# Side-Chain Edits in a Two-Helix Minibinder Against the Flagellar Protein FlgN

The binder covers a mostly helical face of its target, the flagellar protein FlgN from *Neobacillus thermocopriae*. Much of that face is nonpolar, with polar and charged side chains set around and between the greasy ones. Every structure here is a model, and every verdict on binding comes from a computed estimate of the interface, not from a measurement.

Target sequence: MGSVKLIIRVMETLLEAHKKLLDVAKEERLALVNGDMSAIHSILYRVNSCTDEIQQLEEERKRLIAEYLKENGHAGSAITVEEILDFLVDEEAKTNLNLIASQLRDVINEIRVINDNNQQLIQSSISYIQYSIGMFVSKEPSIGYGPMKTNRFTSLLDAKI

Starting design: MKKKKKKAKNLLYSLMEELKKLIKKIEKEEKEAEDDDDDDEEKEVLKEEKKELKRLLDFVAALYARLSR

The two are predicted to dock like this:
């Protein structure tokens, strides 16, 4: 009764937290495309904040599910919302939890797709960074002191990702 | 997927170490230029190169931290 309401509330909060993380992942995509170093630092902080919040909510969700099962005579290994749906007798609560779980799965899948794309962008950036360092090394002062000193100072960050 | 991510992390770490070495080398050259008062233009060039390498190191470190999470 009260346990089911608390489970619904934590699932709603999880959905909101994942929507925030999805927004951050979309901003990361743009920052990587634009080569925006300041934005990447901000995104790292926000990702850590979002993932910490999600981890705390997951622990709370697991605790609340375990309490619900104990209160209803089911000591067991069920840890997911899908696994407890069979034990719910309130059809309105069952429908509500199923909807939130479906929305949460959709958001998580969107995050996975964008994170995969962001990883590919990072890998592409590695190639440009390696090339840029290689150019810089070949123009070290012992070599760059010669006739072509001016080529040494090409900005390593002029290339976009 | 997990294998590609680990390879990217290893490459980023290696790039960070290489950039640190280059920065240290530039700092040594910068010190040597300070001992030679006749070359103010070389000192400014070295300062600018150090600044660009530090910006690149910050970028690589941010990417590394992002993949490490």
């Amino acid at each position: 009764m009260g346990s089911v309401k608390l489970i619904i509330r934590v699932m709603e909060t999880l959905l909101e937290a994942h929507k925030k993380l999805l927004d951050v992942a979309k901003e990361e995509r743009l920052a990587l495309v634009n080569g925006d170093m300041s934005a990447i630092h901000s995104i790292l902080y926000r990702v850590n904040s979002c993932t910490d919040e999600i981890q705390q909510l997951e622990e709370e969700r697991k605790r609340l599910i375990a309490e619900y099962l104990k209160e209803n005579g089911h000591a067991g290994s069920a840890i997911t919302v899908e696994e407890i749906l069979d034990f719910l007798v309130d059809e309105e609560a069952k429908t509500n939890l199923n909807l939130i779980a479906s929305q949460l799965r959709d958001v998580i899948n969107e995050i996975r797709v964008i994170n995969d794309n962001n990883q590919q962008l990072i890998q592409s950036s590695i190639s440009y960074i390696q090339y840029s360092i290689g150019m810089f090394v070949s123009k070290e002062p012992s070599i760059g002191y010669g006739p072509m000193k001016t080529n040494r100072f090409t900005s390593l960050l002029d290339a976009k990702i | 997927m997990k294998k590609k991510k680990k390879k990217a992390k290893n490459l980023l770490y290696s790039l960070m170490e290489e950039l640190k070495k280059l920065i240290k080398k530039i700092e040594k050259e910068e010190k040597e230029a300070e001992d030679d008062d006749d070359d103010d233009e070389e000192k400014e060039v070295l300062k600018e190169e150090k600044k660009e390498l530090k910006r690149l190191l910050d970028f690589v470190a941010a990417l590394y931290a992002r993949l490490s999470r």

On the target, a long helix supplies a nonpolar ridge of Ile122, Ile126, Ile129, Ile133 and Phe136. Met37, Ile40, Leu44 and Val47 lie on a neighboring helical stretch, with Glu28 and His41 as polar features nearby. Glu140, Ser142 and Arg152 mark the far end of the site.

The 69-residue binder has two helices joined by an acidic stretch. In the starting model, helix 1 laid Leu11, Leu12, Leu15, Leu19 and Leu22 along the ridge. Helix 2 added Leu53, Leu56, Phe59, Val60, Leu63 and Leu67, and its Arg66 formed a salt bridge with target Glu28. Each design below is compared with the working design, the best one so far.

## 1. Lysine 4 to arginine, alanine 65 to lysine

Lysine 4 to arginine, in helix 1, was combined with alanine 65 to lysine, in helix 2. The design scored level with the working design, which was kept. Lys4 had only grazed target Gln119, Gln120 and Gln123, and Arg4 kept just a light touch on Gln123. Lys65 rested against target Leu44, as Ala65 had. Both changes left the local contacts much as they were, which probably explains the flat result.

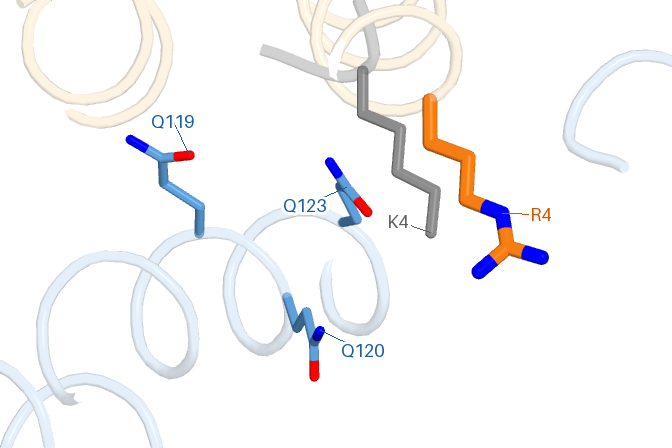
Close-up of lysine 4 to arginine, with the old side chain gray, the new one orange and target residues Gln119, Gln120 and Gln123 blue. Here and below, any dashes link polar atoms that lie close in one sampled model; the description keeps to bonds found in a majority of the models.

## 2. Glutamate 49 to glutamine, arginine 69 to proline

This design paired glutamate 49 to glutamine, in helix 2, with arginine 69 to proline, at the binder's last residue. No predicted change followed, and neither edit was carried forward. Gln49 stayed against target Phe136 and gained a hydrogen bond to target Glu140. Pro69 lost the contacts Arg69 had made with target Val47 and Asn48. The modelled pose also moved, so the new bond and the lost contacts may have offset each other.

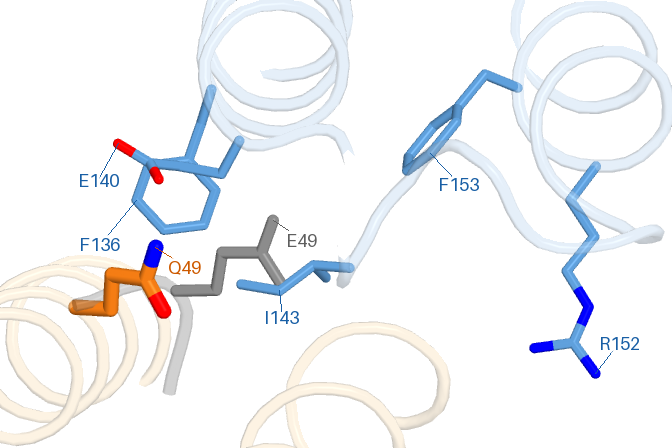
Close-up of glutamate 49 to glutamine, with target residues Phe136, Glu140, Ile143, Arg152 and Phe153.

## 3. Phenylalanine 59 to glutamine

In helix 2, phenylalanine 59 to glutamine was tested alone. It was predicted to bind about as well as the working design, which stayed in place. Phe59 had touched target Met37, Ile129 and Ile161; Gln59 kept only Met37. Elsewhere, Glu49 reached target Glu140 and Arg69 reached Leu44, while Leu15 lost Ile129 and Arg55 lost Met37. Replacing an aromatic ring with a polar chain on a greasy surface would normally be expected to cost something, and the contacts do not explain why it did not.

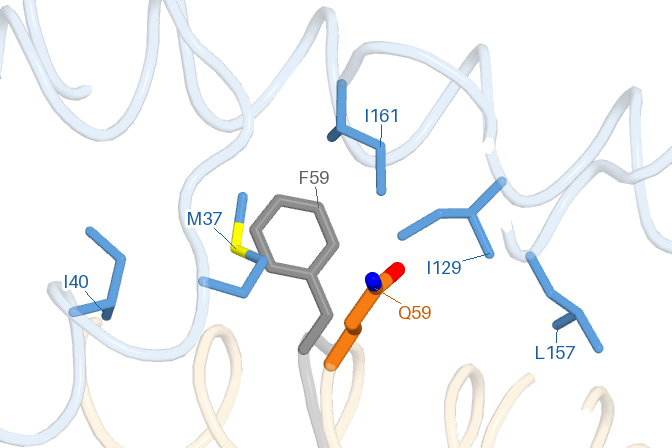
Close-up of phenylalanine 59 to glutamine, with target residues Met37, Ile40, Ile129, Leu157 and Ile161.

## 4. Aspartate 58 to leucine

Aspartate 58 to leucine put a nonpolar side chain next to Phe59 in helix 2. The prediction was again unchanged, and the edit was dropped. Asp58 had made only a marginal contact with target His41, and Leu58 made no lasting one. As the pose moved, Arg69 gained a hydrogen bond to target Thr51 and Ala62 lost its contact with His41. A nonpolar side chain probably adds little where it has no target surface to cover.

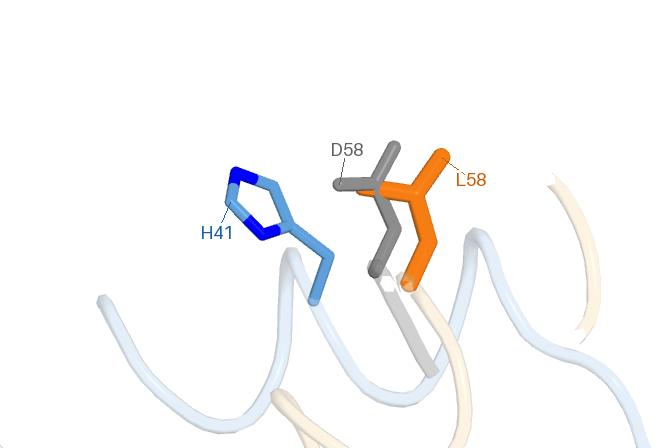
Close-up of aspartate 58 to leucine, with target residue His41.

## 5. Lysine 5 to serine, alanine 8 to glutamine

Two edits near the start of helix 1 were made together: lysine 5 to serine and alanine 8 to glutamine. This design scored far above the working design, a large predicted gain, and both edits were carried forward. Ala8 had only brushed target Gln123 and Ile126. Gln8 formed a hydrogen bond to Gln123 and lay against Ile126. Lys5 had skimmed Gln119, whereas Ser5 made no stable contact.

The likeliest contributor is Gln8, whose longer, polar side chain can bond with a polar neighbor, but the edits were not separated. The pose also moved: Phe59 gained Ser125, while Leu15 and Leu56 lost Ile129 and Leu63 lost Ile122.

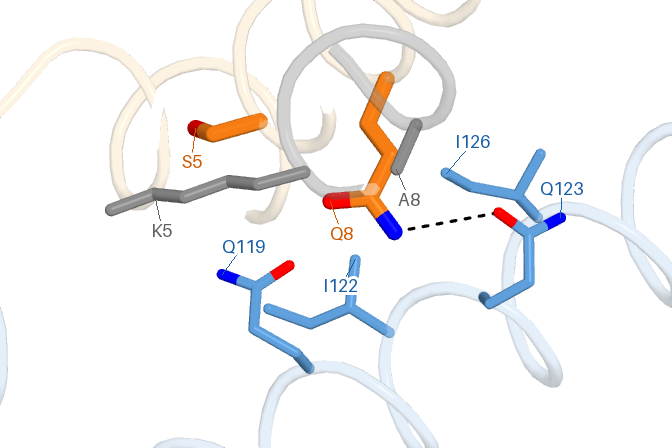
Close-up of alanine 8 to glutamine and lysine 5 to serine, with target residues Gln119, Ile122, Gln123 and Ile126.

## 6. Glutamate 52 to glutamine

Glutamate 52 to glutamine removed a negative charge from helix 2. The design and the working design were predicted to be equals, so the edit was not kept. Glu52 had made slight contact with target Tyr128; Gln52 lay against Phe136 instead. Leu53 and Glu49 already covered Phe136, so one more neighbor may have added little.

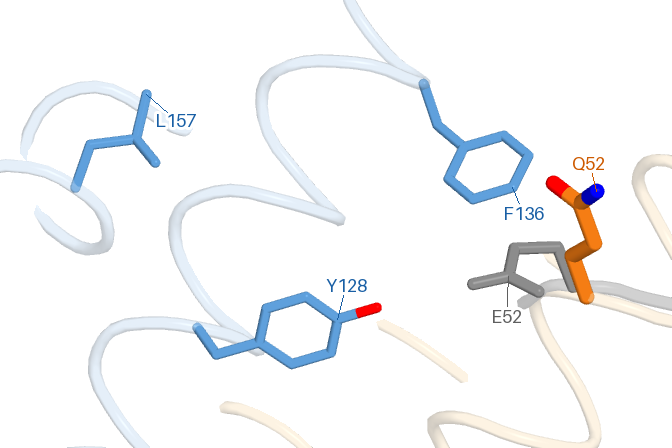
Close-up of glutamate 52 to glutamine, with target residues Tyr128, Phe136 and Leu157.

## 7. Leucine 46 to lysine, alanine 62 to glycine

Leucine 46 to lysine, near the start of helix 2, was joined with alanine 62 to glycine, further along it. Predicted binding held steady, and the working design was retained. Leu46 had only a faint contact with target Ile143, which Lys46 did not keep. Ala62 had rested on Met37, Ile40 and His41, but Gly62, with no side chain beyond hydrogen, merely skimmed them. After a shift in pose, Arg66 reached Leu44 and Arg69 reached Val47, which may have made up for the loss.

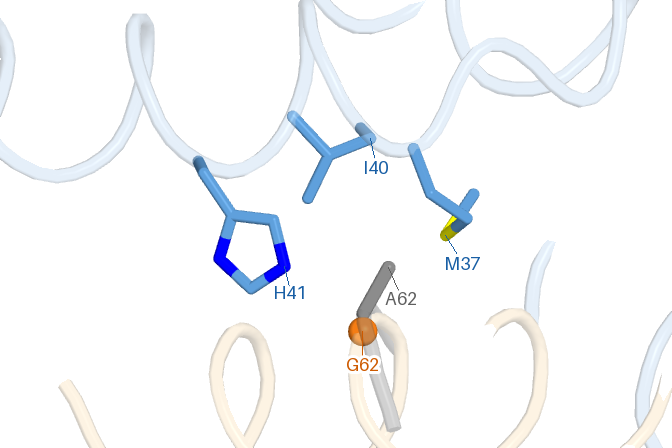
Close-up of alanine 62 to glycine, with target residues Met37, Ile40 and His41.

## 8. Glutamate 49 to lysine

Glutamate 49 to lysine reversed the charge at this helix 2 position. The result was a predicted tie, and Glu49 remained. Both side chains lay against target Phe136. Contact with an uncharged ring probably depends little on the sign of the charge, which also fits the flat result for the design containing Gln49.

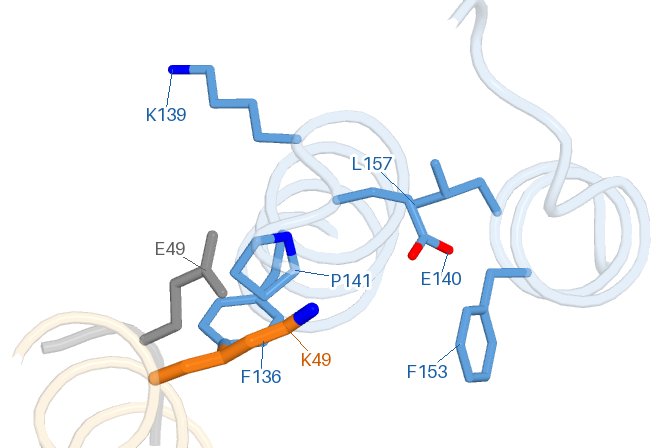
Close-up of glutamate 49 to lysine, with target residues Phe136, Lys139, Glu140, Pro141, Phe153 and Leu157.

## 9. Alanine 62 to leucine

Alanine 62 to leucine enlarged a nonpolar side chain in helix 2. The edit was predicted to strengthen binding, a plain gain, and was carried forward. Leu62 kept the contacts with target Met37 and His41, though Ile40 dropped out. Nearby, Ala65 gained Leu44 and Arg66 gained Val47.

Since this edit stood alone, the gain belongs to it. The larger nonpolar side chain probably covers Met37 better, although the earlier design with glycine here showed no matching loss.

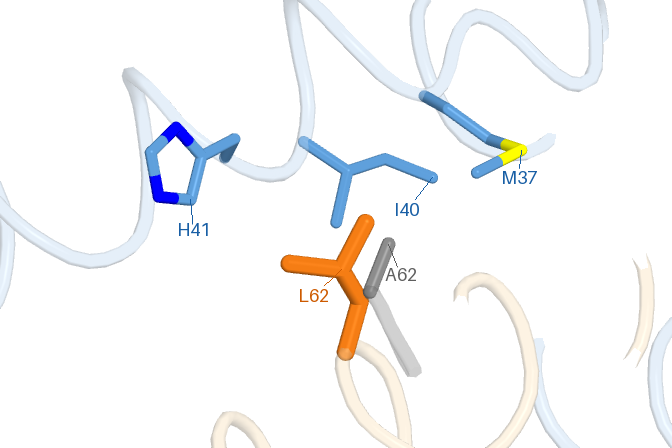
Close-up of alanine 62 to leucine, with target residues Met37, Ile40 and His41.

## 10. Glutamate 49 to lysine, with leucine 62 present

Glutamate 49 to lysine was repeated, now with Leu62 in the working design. The score stayed where it was, and the edit was left out. Lys49 again replaced Glu49 against target Phe136. The same contact with either charge suggests that this position tolerated the swap in both settings.

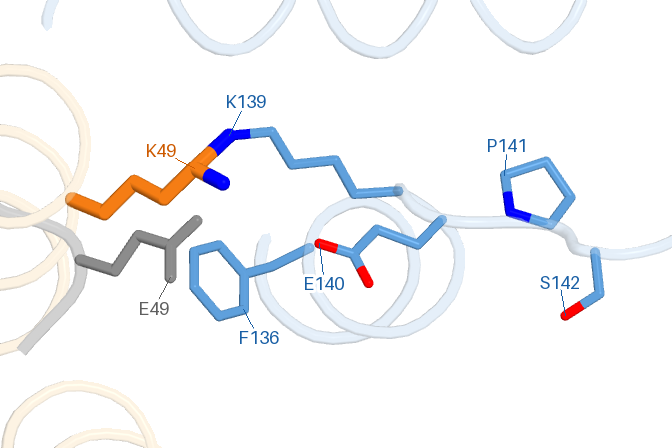
Close-up of glutamate 49 to lysine, with target residues Phe136, Lys139, Glu140, Pro141 and Ser142.

## 11. Leucine 12 to asparagine, leucine 63 to tyrosine

One edit was made in each helix: leucine 12 to asparagine in helix 1 and leucine 63 to tyrosine in helix 2. The pair scored far below the working design, a large predicted loss, and was rejected. Leu12 had lain against target Ile126, which Asn12 hardly reached. Tyr63 gained a hydrogen bond to Glu28 and contacts with Leu32, Ile40, Leu44 and Ile122.

Those gains did not rescue the design. The polar Asn12 is a poor match for Ile126 and may have contributed, but the bulkier Tyr63 cannot be cleared. The pose moved, and Gln8 lost its hydrogen bond to Gln119 and its contact with Ile126.

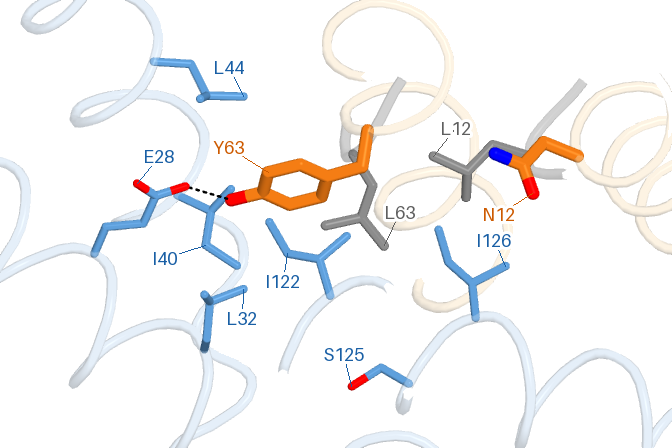
Close-up of leucine 63 to tyrosine and leucine 12 to asparagine, with target residues Glu28, Leu32, Ile40, Leu44, Ile122, Ser125 and Ile126.

## 12. Lysine 25 to histidine, leucine 67 to lysine

Lysine 25 to histidine, in helix 1, accompanied leucine 67 to lysine, late in helix 2. Together they were predicted to weaken binding, a plain loss, and the working design stood. Lys25 had made no lasting target contact, and His25 only grazed Arg152. Lys67 remained against Ile122 and added a hydrogen bond to Gln119.

With the pose altered, however, Gln8 lost its own bond to Gln119 and Leu22 lost Phe136. Placing a charge beside Ile122 may have been unfavorable, but the pair leaves the cause open.

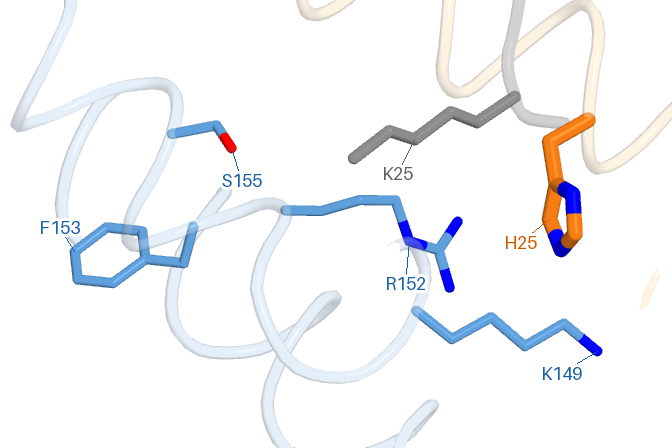
Close-up of lysine 25 to histidine, with target residues Lys149, Arg152, Phe153 and Ser155.

## 13. Glutamine 8 to arginine, glutamate 18 to lysine

Glutamine 8 to arginine and glutamate 18 to lysine both added positive charge to helix 1. Neither a gain nor a loss was predicted, and Gln8 and Glu18 stayed. Arg8 kept the hydrogen bonds to target Gln119 and Gln123 and the contact with Ile126, while also lying against Gln119. Position 18 had no stable target contact before or after. Leu22 lost Phe136. Arg8 probably served as well as Gln8 because it is also long and polar.

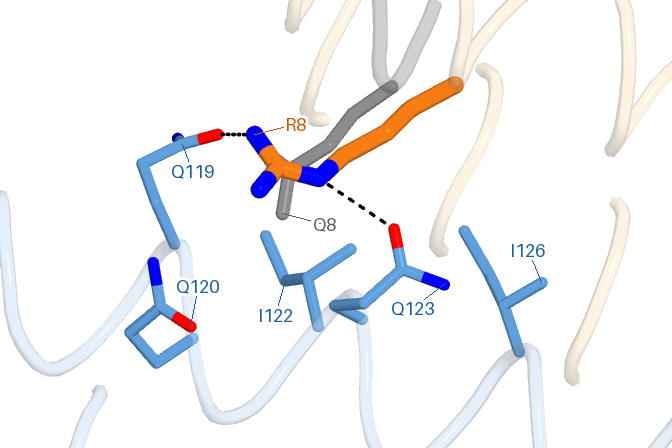
Close-up of glutamine 8 to arginine, with target residues Gln119, Gln120, Ile122, Gln123 and Ile126.

## 14. Leucine 19 to phenylalanine, glutamate 29 to lysine

Leucine 19 to phenylalanine was combined with glutamate 29 to lysine, further along helix 1. The design scored above the working design, a plain predicted gain, and both edits were carried forward. Leu19 had met target Ile133; Phe19 touched both Ile129 and Ile133. Glu29 had formed a salt bridge with Arg152 but sat close to the like-charged Glu140. Lys29 gave up that bridge and made a hydrogen bond to Ser142.

A larger nonpolar ring and relief from repulsion are both plausible reasons, and the pair does not separate them. The pose moved as well, with Arg55 gaining a hydrogen bond to Tyr128.

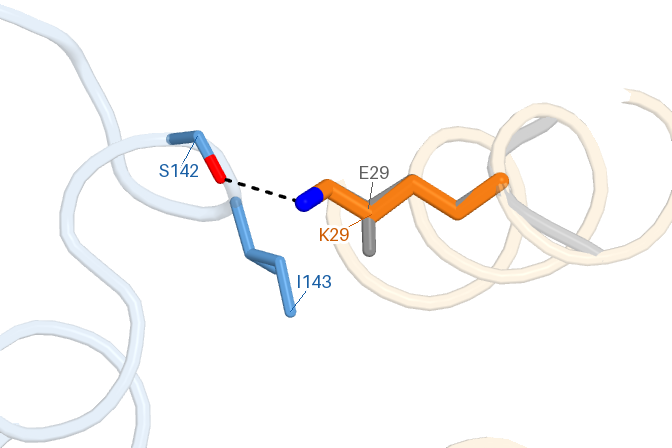
Close-up of glutamate 29 to lysine, the old binder laid onto the new pose, with target residues Ser142 and Ile143.

## 15. Lysine 4 to arginine, with phenylalanine 19 and lysine 29 present

Lysine 4 to arginine returned, this time alone. It brought a plain predicted loss, and Lys4 was kept. In the working design, Lys4 lay against target Ile161; Arg4 only skimmed Asp116. Lys29 gained a salt bridge with Glu140, but Arg69 lost its salt bridge with Glu28 and its contact with Val47, and Arg66 lost Ile122. The charge at position 4 was unchanged, so lost contacts are a likelier reason than charge.

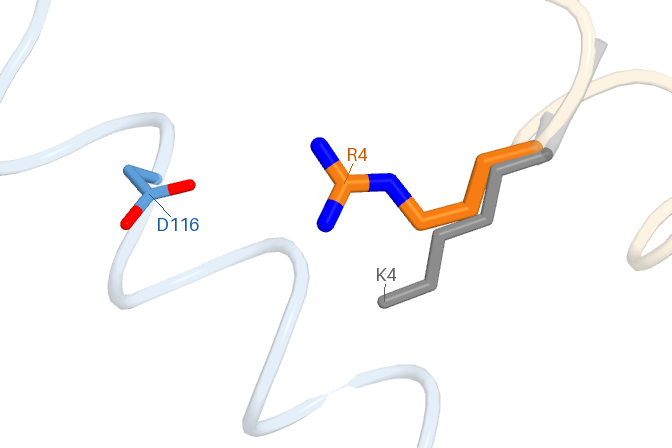
Close-up of lysine 4 to arginine, the old binder laid onto the new pose, with target residue Asp116.

## 16. Lysine 4 to arginine, glutamate 42 to valine

Lysine 4 to arginine was next joined by glutamate 42 to valine, near the start of helix 2. A large predicted loss resulted, and the working design was unchanged. Arg4 again left Ile161, now just grazing target Gln119. Position 42 had no lasting target contact with either residue.

The pose moved, costing Arg55 its hydrogen bond to Tyr128 and Leu56 its contact with Ser132. Arginine 4 had already scored lower alone, but the contacts do not show why the loss was larger with Val42.

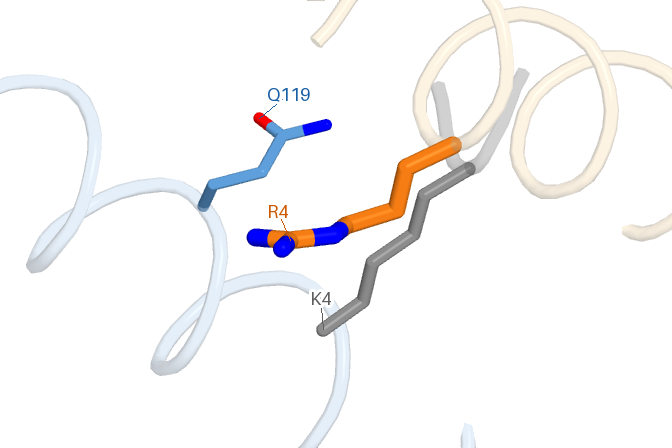
Close-up of lysine 4 to arginine, the old binder laid onto the new pose, with target residue Gln119.

## 17. Glutamate 17 to alanine, leucine 53 to glutamine

Glutamate 17 to alanine, in helix 1, was tested with leucine 53 to glutamine, in helix 2. The pair scored below the working design, a plain predicted loss, and was not adopted. Position 17 lacked a stable target contact throughout. Gln53 still lay against Phe136, but a polar side chain probably suits that ring less well than leucine. Leu15 also lost Ile133, Glu52 lost Phe136 and Arg55 lost its hydrogen bond to Tyr128, so the cause remains shared.

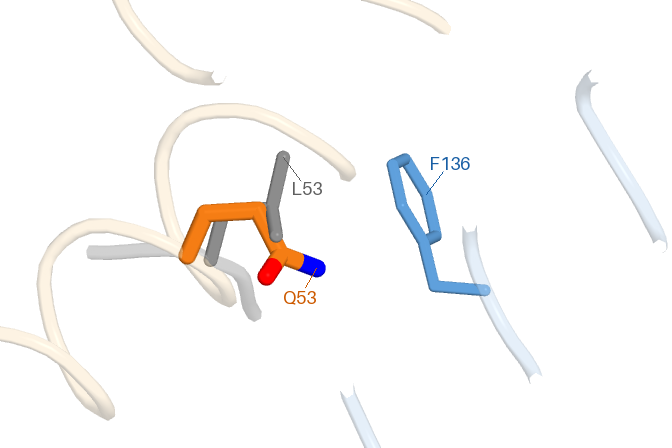
Close-up of leucine 53 to glutamine, with target residue Phe136.

## The best design

The best design was the working design with Ser5, Gln8, Phe19, Lys29 and Leu62. It scored far above the starting design, a large predicted gain.

Final design: MKKKSKKQKNLLYSLMEEFKKLIKKIEKKEKEAEDDDDDDEEKEVLKEEKKELKRLLDFVALLYARLSR

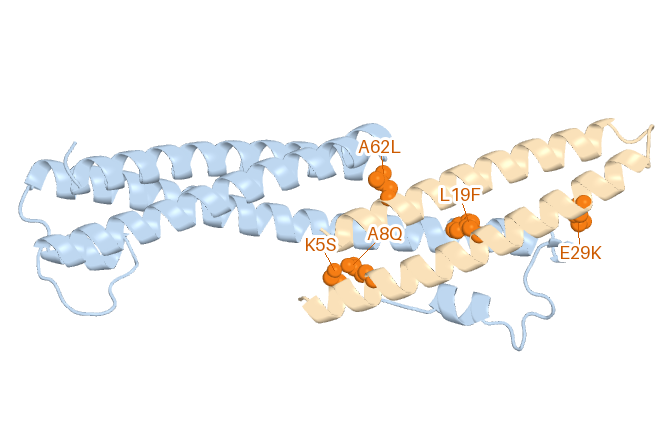
The whole final complex, with the target pale blue, the binder pale orange and the side chains that differ from the start shown as orange spheres.

## What this target wants from a binder

The predictions favor a nonpolar core along both helices. Leu12, Leu15, Phe19 and Leu22 face the isoleucine ridge from helix 1, while Leu53, Phe59, Val60, Leu62, Leu63 and Leu67 extend the cover from helix 2. Position 62 has the clearest support: leucine alone gave a gain over alanine. Phenylalanine 19 is also favored, though it arrived with lysine 29.

Polar side chains appear most useful where the target offers polar partners. Position 8 suits a long hydrogen-bonding side chain near Gln119 and Gln123; glutamine came with a large gain, shared with serine 5, and arginine held level in its own paired test. Lysine 29 sits well beside Ser142 and avoids placing a negative charge near Glu140. Arg66 pairs with Glu28, but its value was never tested by substitution.

The predictions advise against polar replacements at Leu12, Leu53 and Leu67, although each was tested only in a pair. Phe59 is a caution against making that a strict rule, since glutamine there cost nothing in the starting design. Lysine is preferred over arginine at position 4 once it lies against Ile161. Positions 49, 52 and 58 tolerated the changes tried, so they offer less leverage than the nonpolar core.